# A nanobody against a Bacteroidales AraC/XylS-type helix-turn-helix protein

Target: MKKKISDRDYRYKRDMAVRPVEWIRDYVMLDAKALLKSGKYTVQQVSDMLNFPNQSFFGTYFKKESGVSPKAYMSGK

Starting nanobody: QVQLAESGGGLVQPGGSLRLSCSASGGISNIQAMGWYRQAPGKQRELVASIIMIVFERTNYADSVKGRFTISRDNVEKRVYLEMNNLKPEDTAVYYCNAVKNFKNYWGQGTQVTVSS

The site centred on the target's helical stretch from Pro20 to Asp31, with further contacts around Leu50 and Tyr61. Numbering is sequential along each chain, without an antibody scheme. All structures and binding effects here are model predictions, not experimental findings.

## The binding loops along the target helix

The first mutant carried Lys104→Gln in CDR3, where lysine grazed target Val21. Binding was predicted to be about unchanged, and the starting design was kept. Glutamine made the same glancing contact, suggesting that the charge mattered little.

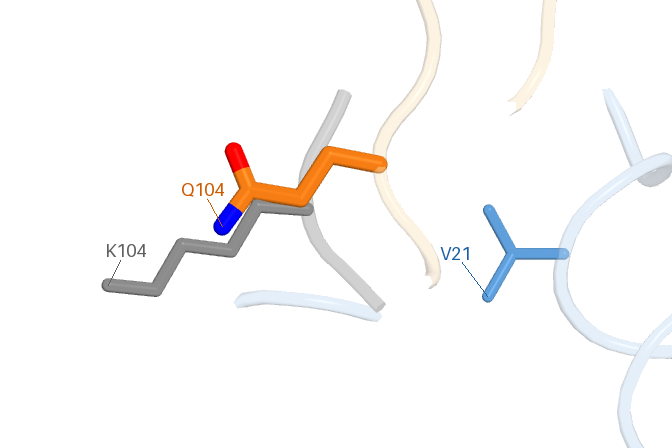
Lys104→Gln near target Val21, with the old side chain gray, the new one orange and the target blue. Here and below, any dashes link polar atoms that lie close in one sampled model; the text goes by what most predictions agree on, which may be fewer bonds.

Asn30→Gly + Gln32→His + Asn105→Asp altered CDR1 and CDR3, at residues resting on target Asn51, Ile24 and Pro20/Val21, respectively. The combination was a predicted gain and became the best design so far. Gly30 only brushed Asn51, His32 met Val28 and hydrogen-bonded to the Leu50 backbone, and Asp105 added a hydrogen bond to the Val21 backbone. The new bonds may have helped, but this mutant could not apportion credit.

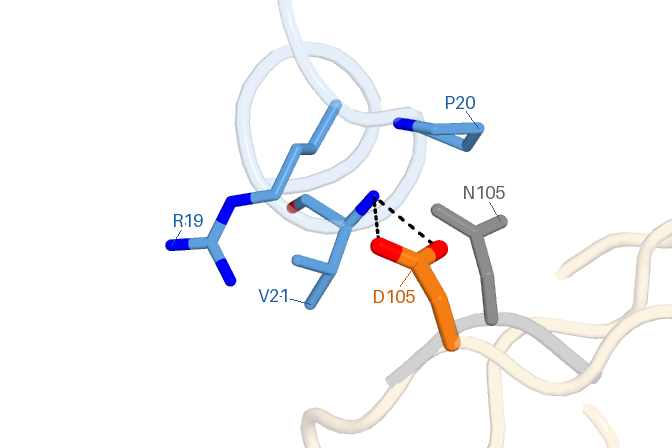
Asn105→Asp beside target Arg19, Pro20 and Val21.

Ala33→Pro + Phe56→Trp + Val100→Thr touched all three loops. Ala33 lay against target Ile24, Phe56 skimmed Asp31, and Val100 nestled among Pro20, Val21 and Ile24. Predicted affinity fell sharply, and the mutant was dropped. It could not be placed reliably on the target, so backbone strain from proline, bulk from tryptophan and polarity from threonine all remained suspects.

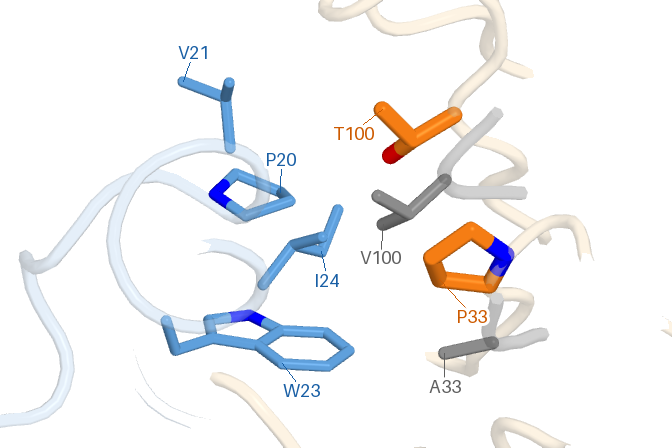
Val100→Thr and Ala33→Pro with target Pro20, Val21, Trp23 and Ile24.

His32→Glu replaced the CDR1 ring that touched target Val28 and bonded to the Leu50 backbone. Per the model, this probably lowered affinity, so histidine stayed. Glutamate lay against Ile24 instead. A carboxylate cannot donate a hydrogen bond to a backbone carbonyl, which may explain the loss.

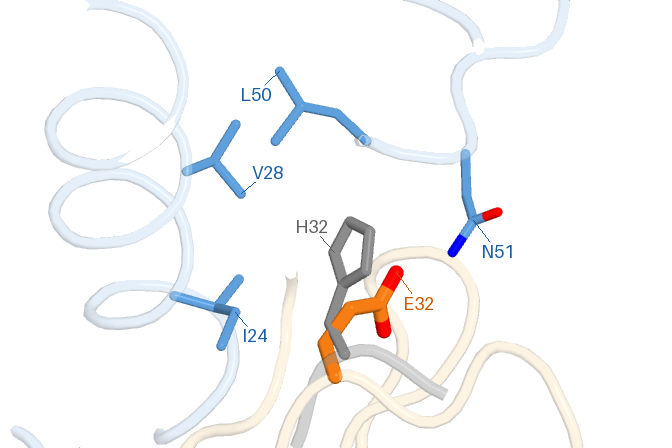
His32→Glu among target Ile24, Val28, Leu50 and Asn51.

In Ser50→His + Phe56→Trp + Phe103→Leu, the original residues contacted target Trp23, the edge of Asp31, and the aromatic cluster of Phe52, Phe57 and Tyr61, respectively. The model suggested that the set hindered recognition, and it was set aside. His50 still met Trp23 and Trp56 leaned on Asp31, but Leu103 reached only Tyr61. Lost aromatic packing was a plausible cause, though not an isolated one.

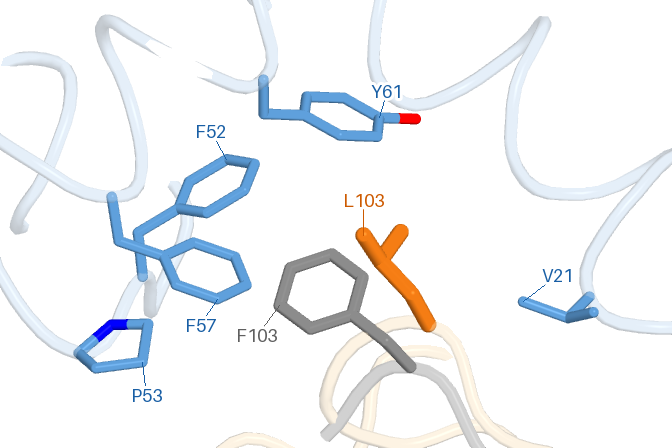
Phe103→Leu with target Val21, Phe52, Pro53, Phe57 and Tyr61.

## CDR3 and the surface around target Val21

Asp105→Ser shortened the residue that sat on target Pro20 and Val21 and bonded to the Val21 backbone. Modelled binding was severely impaired, and aspartate stayed. Serine hardly reached either residue and lost the bond. Backbone NH groups near the start of a helix often lack partners, and aspartate probably supplied one.

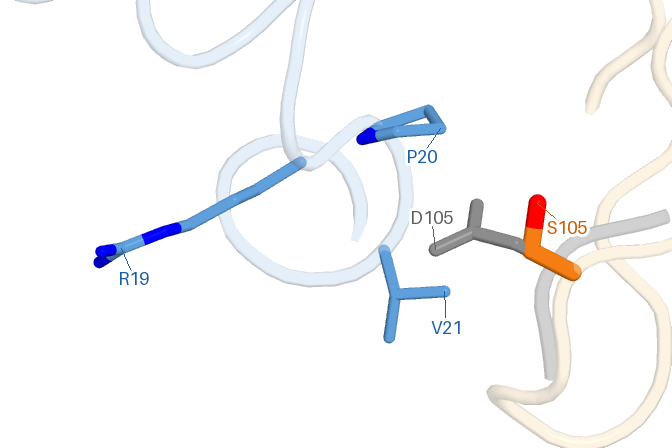
Asp105→Ser near target Arg19, Pro20 and Val21.

Asp105→Phe put an aromatic ring at the same backbone-binding position. This was a large predicted loss and was discarded. No dependable complex emerged, but phenylalanine cannot make aspartate's hydrogen bond and may also have been too bulky.

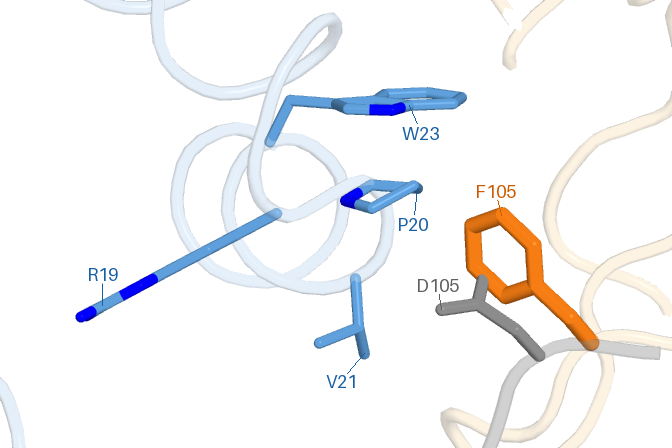
Asp105→Phe with target Arg19, Pro20, Val21 and Trp23.

Val100→Phe enlarged the CDR3 side chain lying against target Pro20, Val21 and Ile24. Computed affinity dropped steeply, so valine stayed. The model found no convincing binding arrangement, perhaps because the ring had no room.

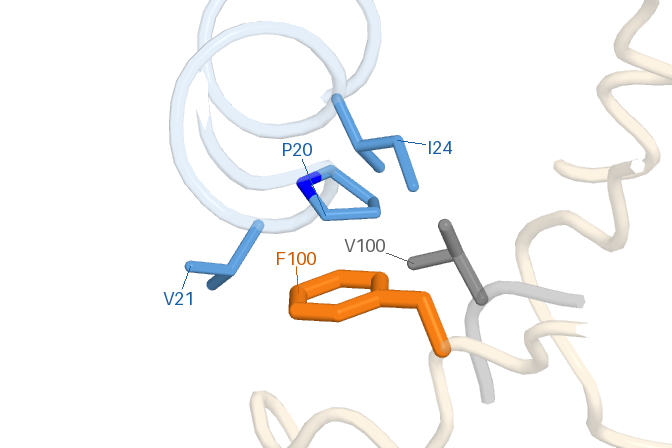
Val100→Phe against target Pro20, Val21 and Ile24.

Val100→Leu offered the same hydrophobic patch just one extra carbon. Per the model, it probably weakened binding greatly, and it too was rejected. Placement was again uncertain. Both replacements pointed to a tight space suited to valine's short, branched shape.

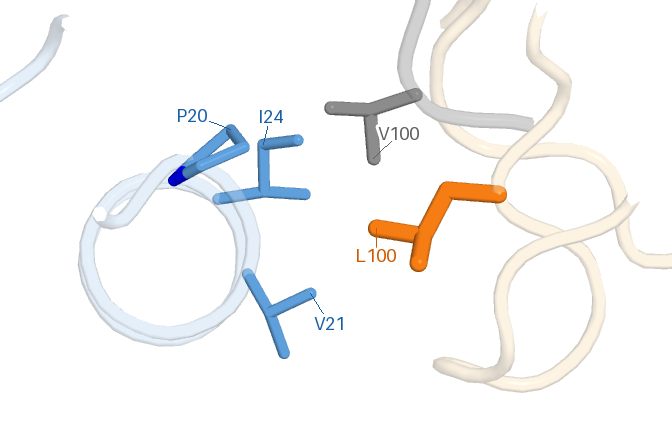
Val100→Leu against target Pro20, Val21 and Ile24.

Phe56→Leu + Arg58→Leu + Asp105→Pro changed a light contact with target Asp31, an arginine that lay on Tyr27 and formed a salt bridge with Asp31, and the bond to Val21. The model suggested much poorer recognition, and the set was dropped. No trustworthy structure resulted. Removing the charged anchors probably hurt, although losing Asp105 might have sufficed.

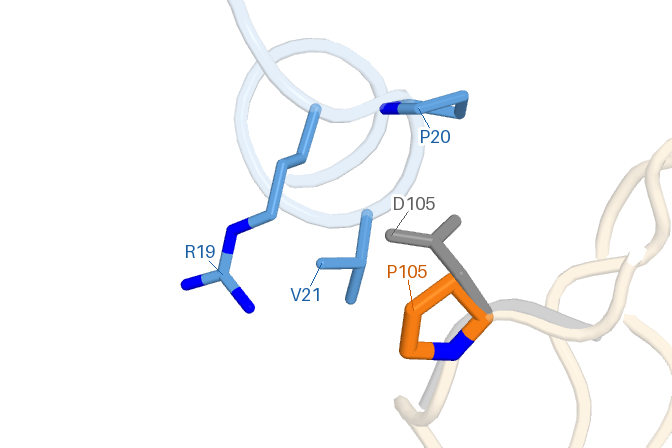
Asp105→Pro laid onto the earlier design's pose, with target Arg19, Pro20 and Val21.

Phe103→Tyr added a hydroxyl to the ring facing target Phe52, Phe57 and Tyr61. Predicted binding was essentially unchanged, and phenylalanine was retained. Tyrosine touched Val28 and Phe52 and bonded to the Leu50 backbone, apparently trading some aromatic packing for a polar contact of similar worth.

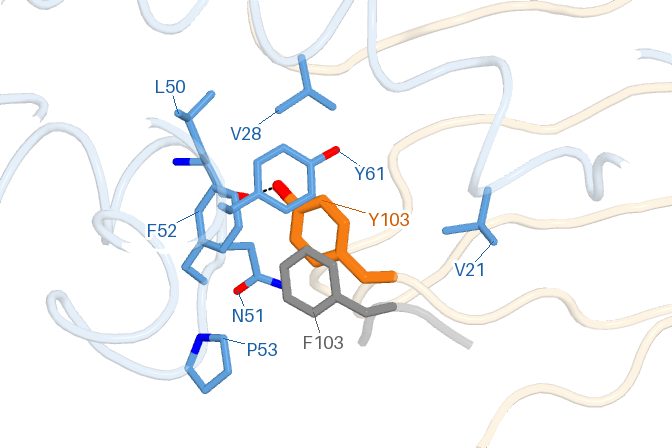
Phe103→Tyr with target Val21, Val28, Leu50, Asn51, Phe52, Pro53 and Tyr61.

## CDR2 between target Trp23 and Asn51

Ile54→Thr made a residue resting on target Tyr27 and Val28 smaller and more polar. It was a predicted gain, giving a new best design so far. Threonine settled against target Leu50, while the backbones of nanobody Ile31 and Met53 formed hydrogen bonds to target Asn51. The smaller side chain may have let both loops approach that target loop.

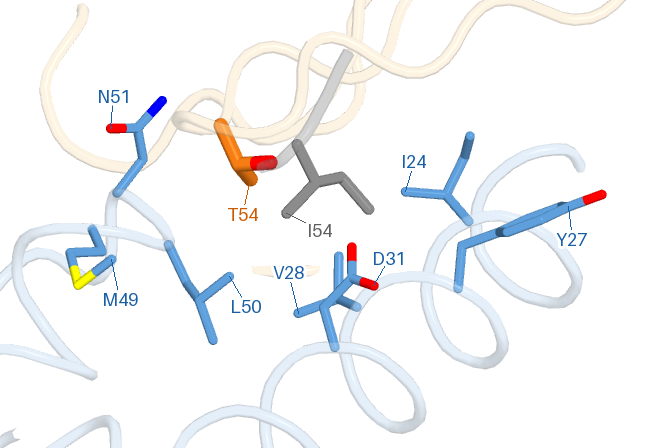
Ile54→Thr with target Ile24, Tyr27, Val28, Asp31, Met49, Leu50 and Asn51.

Phe56→Ser removed a ring that by then covered target Asp31, Leu35 and Leu50. Predicted affinity went down, so the ring stayed. Ser56 and Thr54 both hydrogen-bonded to Asp31, but exposed bonds compete with water and probably could not repay the lost leucine contacts.

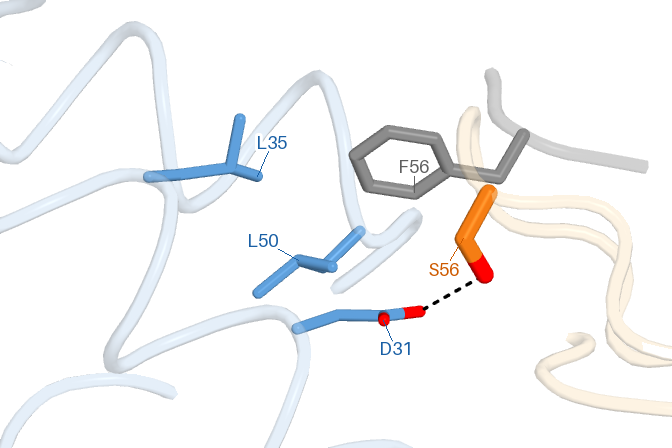
Phe56→Ser near target Asp31, Leu35 and Leu50.

Ile52→Phe enlarged a side chain lying on target Ile24 and Tyr27. Per the model, this probably boosted affinity, and the mutant became the best design so far. The ring spanned target Trp23, Ile24, Tyr27 and Val28. Fuller coverage of this hydrophobic helix face seemingly outweighed the hydrogen bonds lost elsewhere, including the one from nanobody Met53.

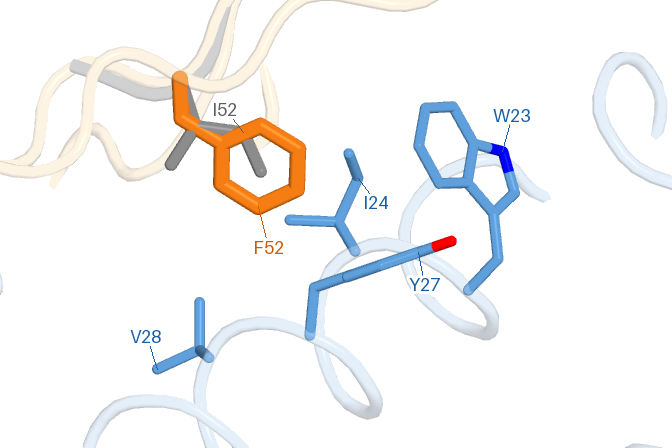
Ile52→Phe against target Trp23, Ile24, Tyr27 and Val28.

Met53→Asn changed a residue that only grazed target Asn51. The model suggested no real effect on recognition, and methionine was kept. Asparagine was equally peripheral, so this side chain probably contributed little.

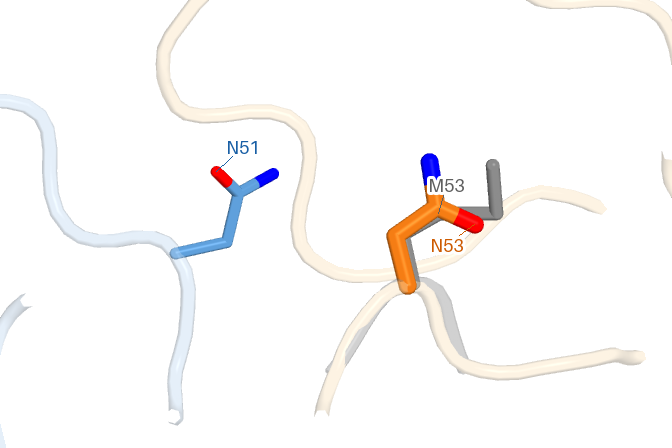
Met53→Asn near target Asn51.

## Contacts around target Pro20, Met49 and Asn51

Asn98→Val altered the base of CDR3, where asparagine touched target Pro20. Modelled binding was strongly impaired, and the substitution was rejected. Valine still touched Pro20, so the local contact did not explain the result. Farther away, nanobody Gly30 lost its backbone bond to target Asn51 and nanobody Phe52 left target Val28, hinting at a shifted fit.

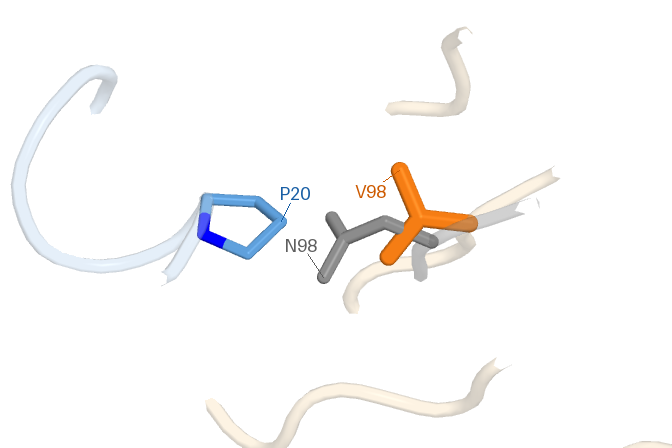
Asn98→Val beside target Pro20.

Gly30→Pro changed the CDR1 residue whose backbone hydrogen-bonded to that of target Asn51. This was a predicted loss, and glycine stayed. Proline rested on Asn51 without the bond, and nanobody His32 and Phe52 both left target Val28. Proline's rigidity and missing backbone NH were likely reasons.

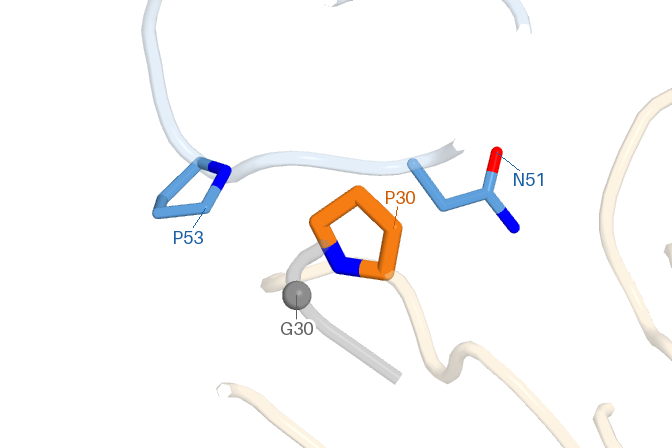
Gly30→Pro with target Asn51 and Pro53.

Ser50→Tyr + Val55→Gln + Phe56→Tyr reworked CDR2. Ser50 touched target Trp23, Val55 lay on Met49 with a backbone-to-backbone bond, and Phe56 covered Asp31, Leu35 and Leu50. Predicted affinity fell heavily, and the set was discarded. Tyr50 additionally reached Ile24 and Gln55 preserved the Met49 contacts, but Tyr56 lost both leucines and nanobody Gly30 lost its bond to Asn51. Added bulk may have displaced the loops, though no single substitution could be blamed.

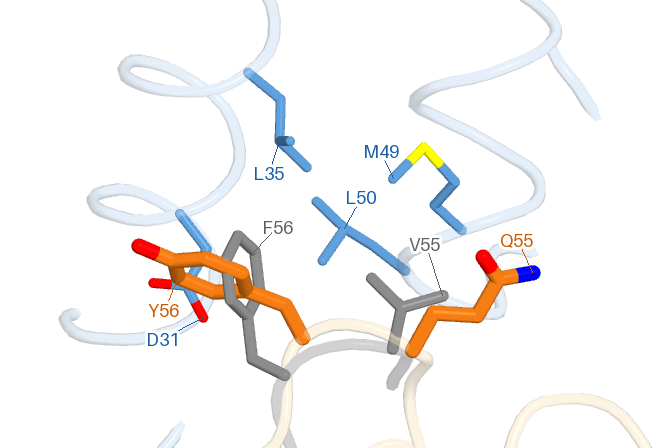
Phe56→Tyr and Val55→Gln with target Asp31, Leu35, Met49 and Leu50.

## The assembled interface

The best design overall carried Asn30→Gly + Gln32→His + Ile52→Phe + Ile54→Thr + Asn105→Asp. It was predicted to bind far better than the starting nanobody, with a confidently modelled interface.

Final nanobody: QVQLAESGGGLVQPGGSLRLSCSASGGISGIHAMGWYRQAPGKQRELVASIFMTVFERTNYADSVKGRFTISRDNVEKRVYLEMNNLKPEDTAVYYCNAVKNFKDYWGQGTQVTVSS

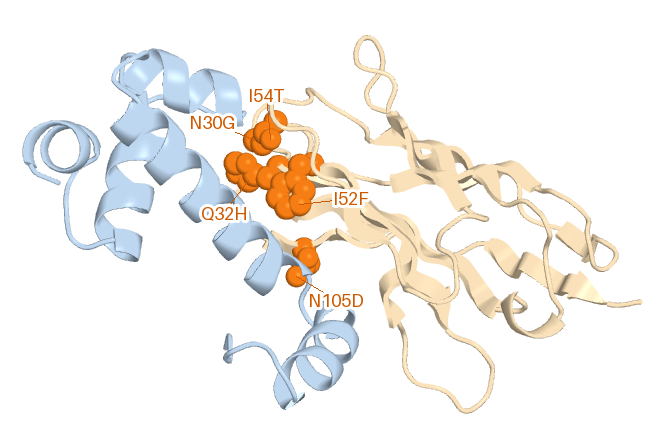
The final complex, with the target pale blue, the nanobody pale orange and the substituted side chains as orange spheres.

Against this target, the predictions favored aromatic rings on the hydrophobic patches: nanobody Phe52 across the Trp23 to Val28 helix face, Phe56 over Leu35 and Leu50, and phenylalanine or tyrosine at position 103, beside target Phe52. The space by target Pro20 preferred a compact Val100, with Asn98 alongside.

They also favored polar contacts to the target backbone, from Asp105 to Val21, His32 to Leu50 and Gly30 to Asn51, with a small Thr54 next to target Leu50. Nanobody Arg58 kept its salt bridge to target Asp31, though it was never tested alone, and positions 53 and 104 tolerated the substitutions tried. The predictions argued against enlarging Val100, shrinking Phe56, replacing Asp105, or placing proline at 30, glutamate at 32 or valine at 98.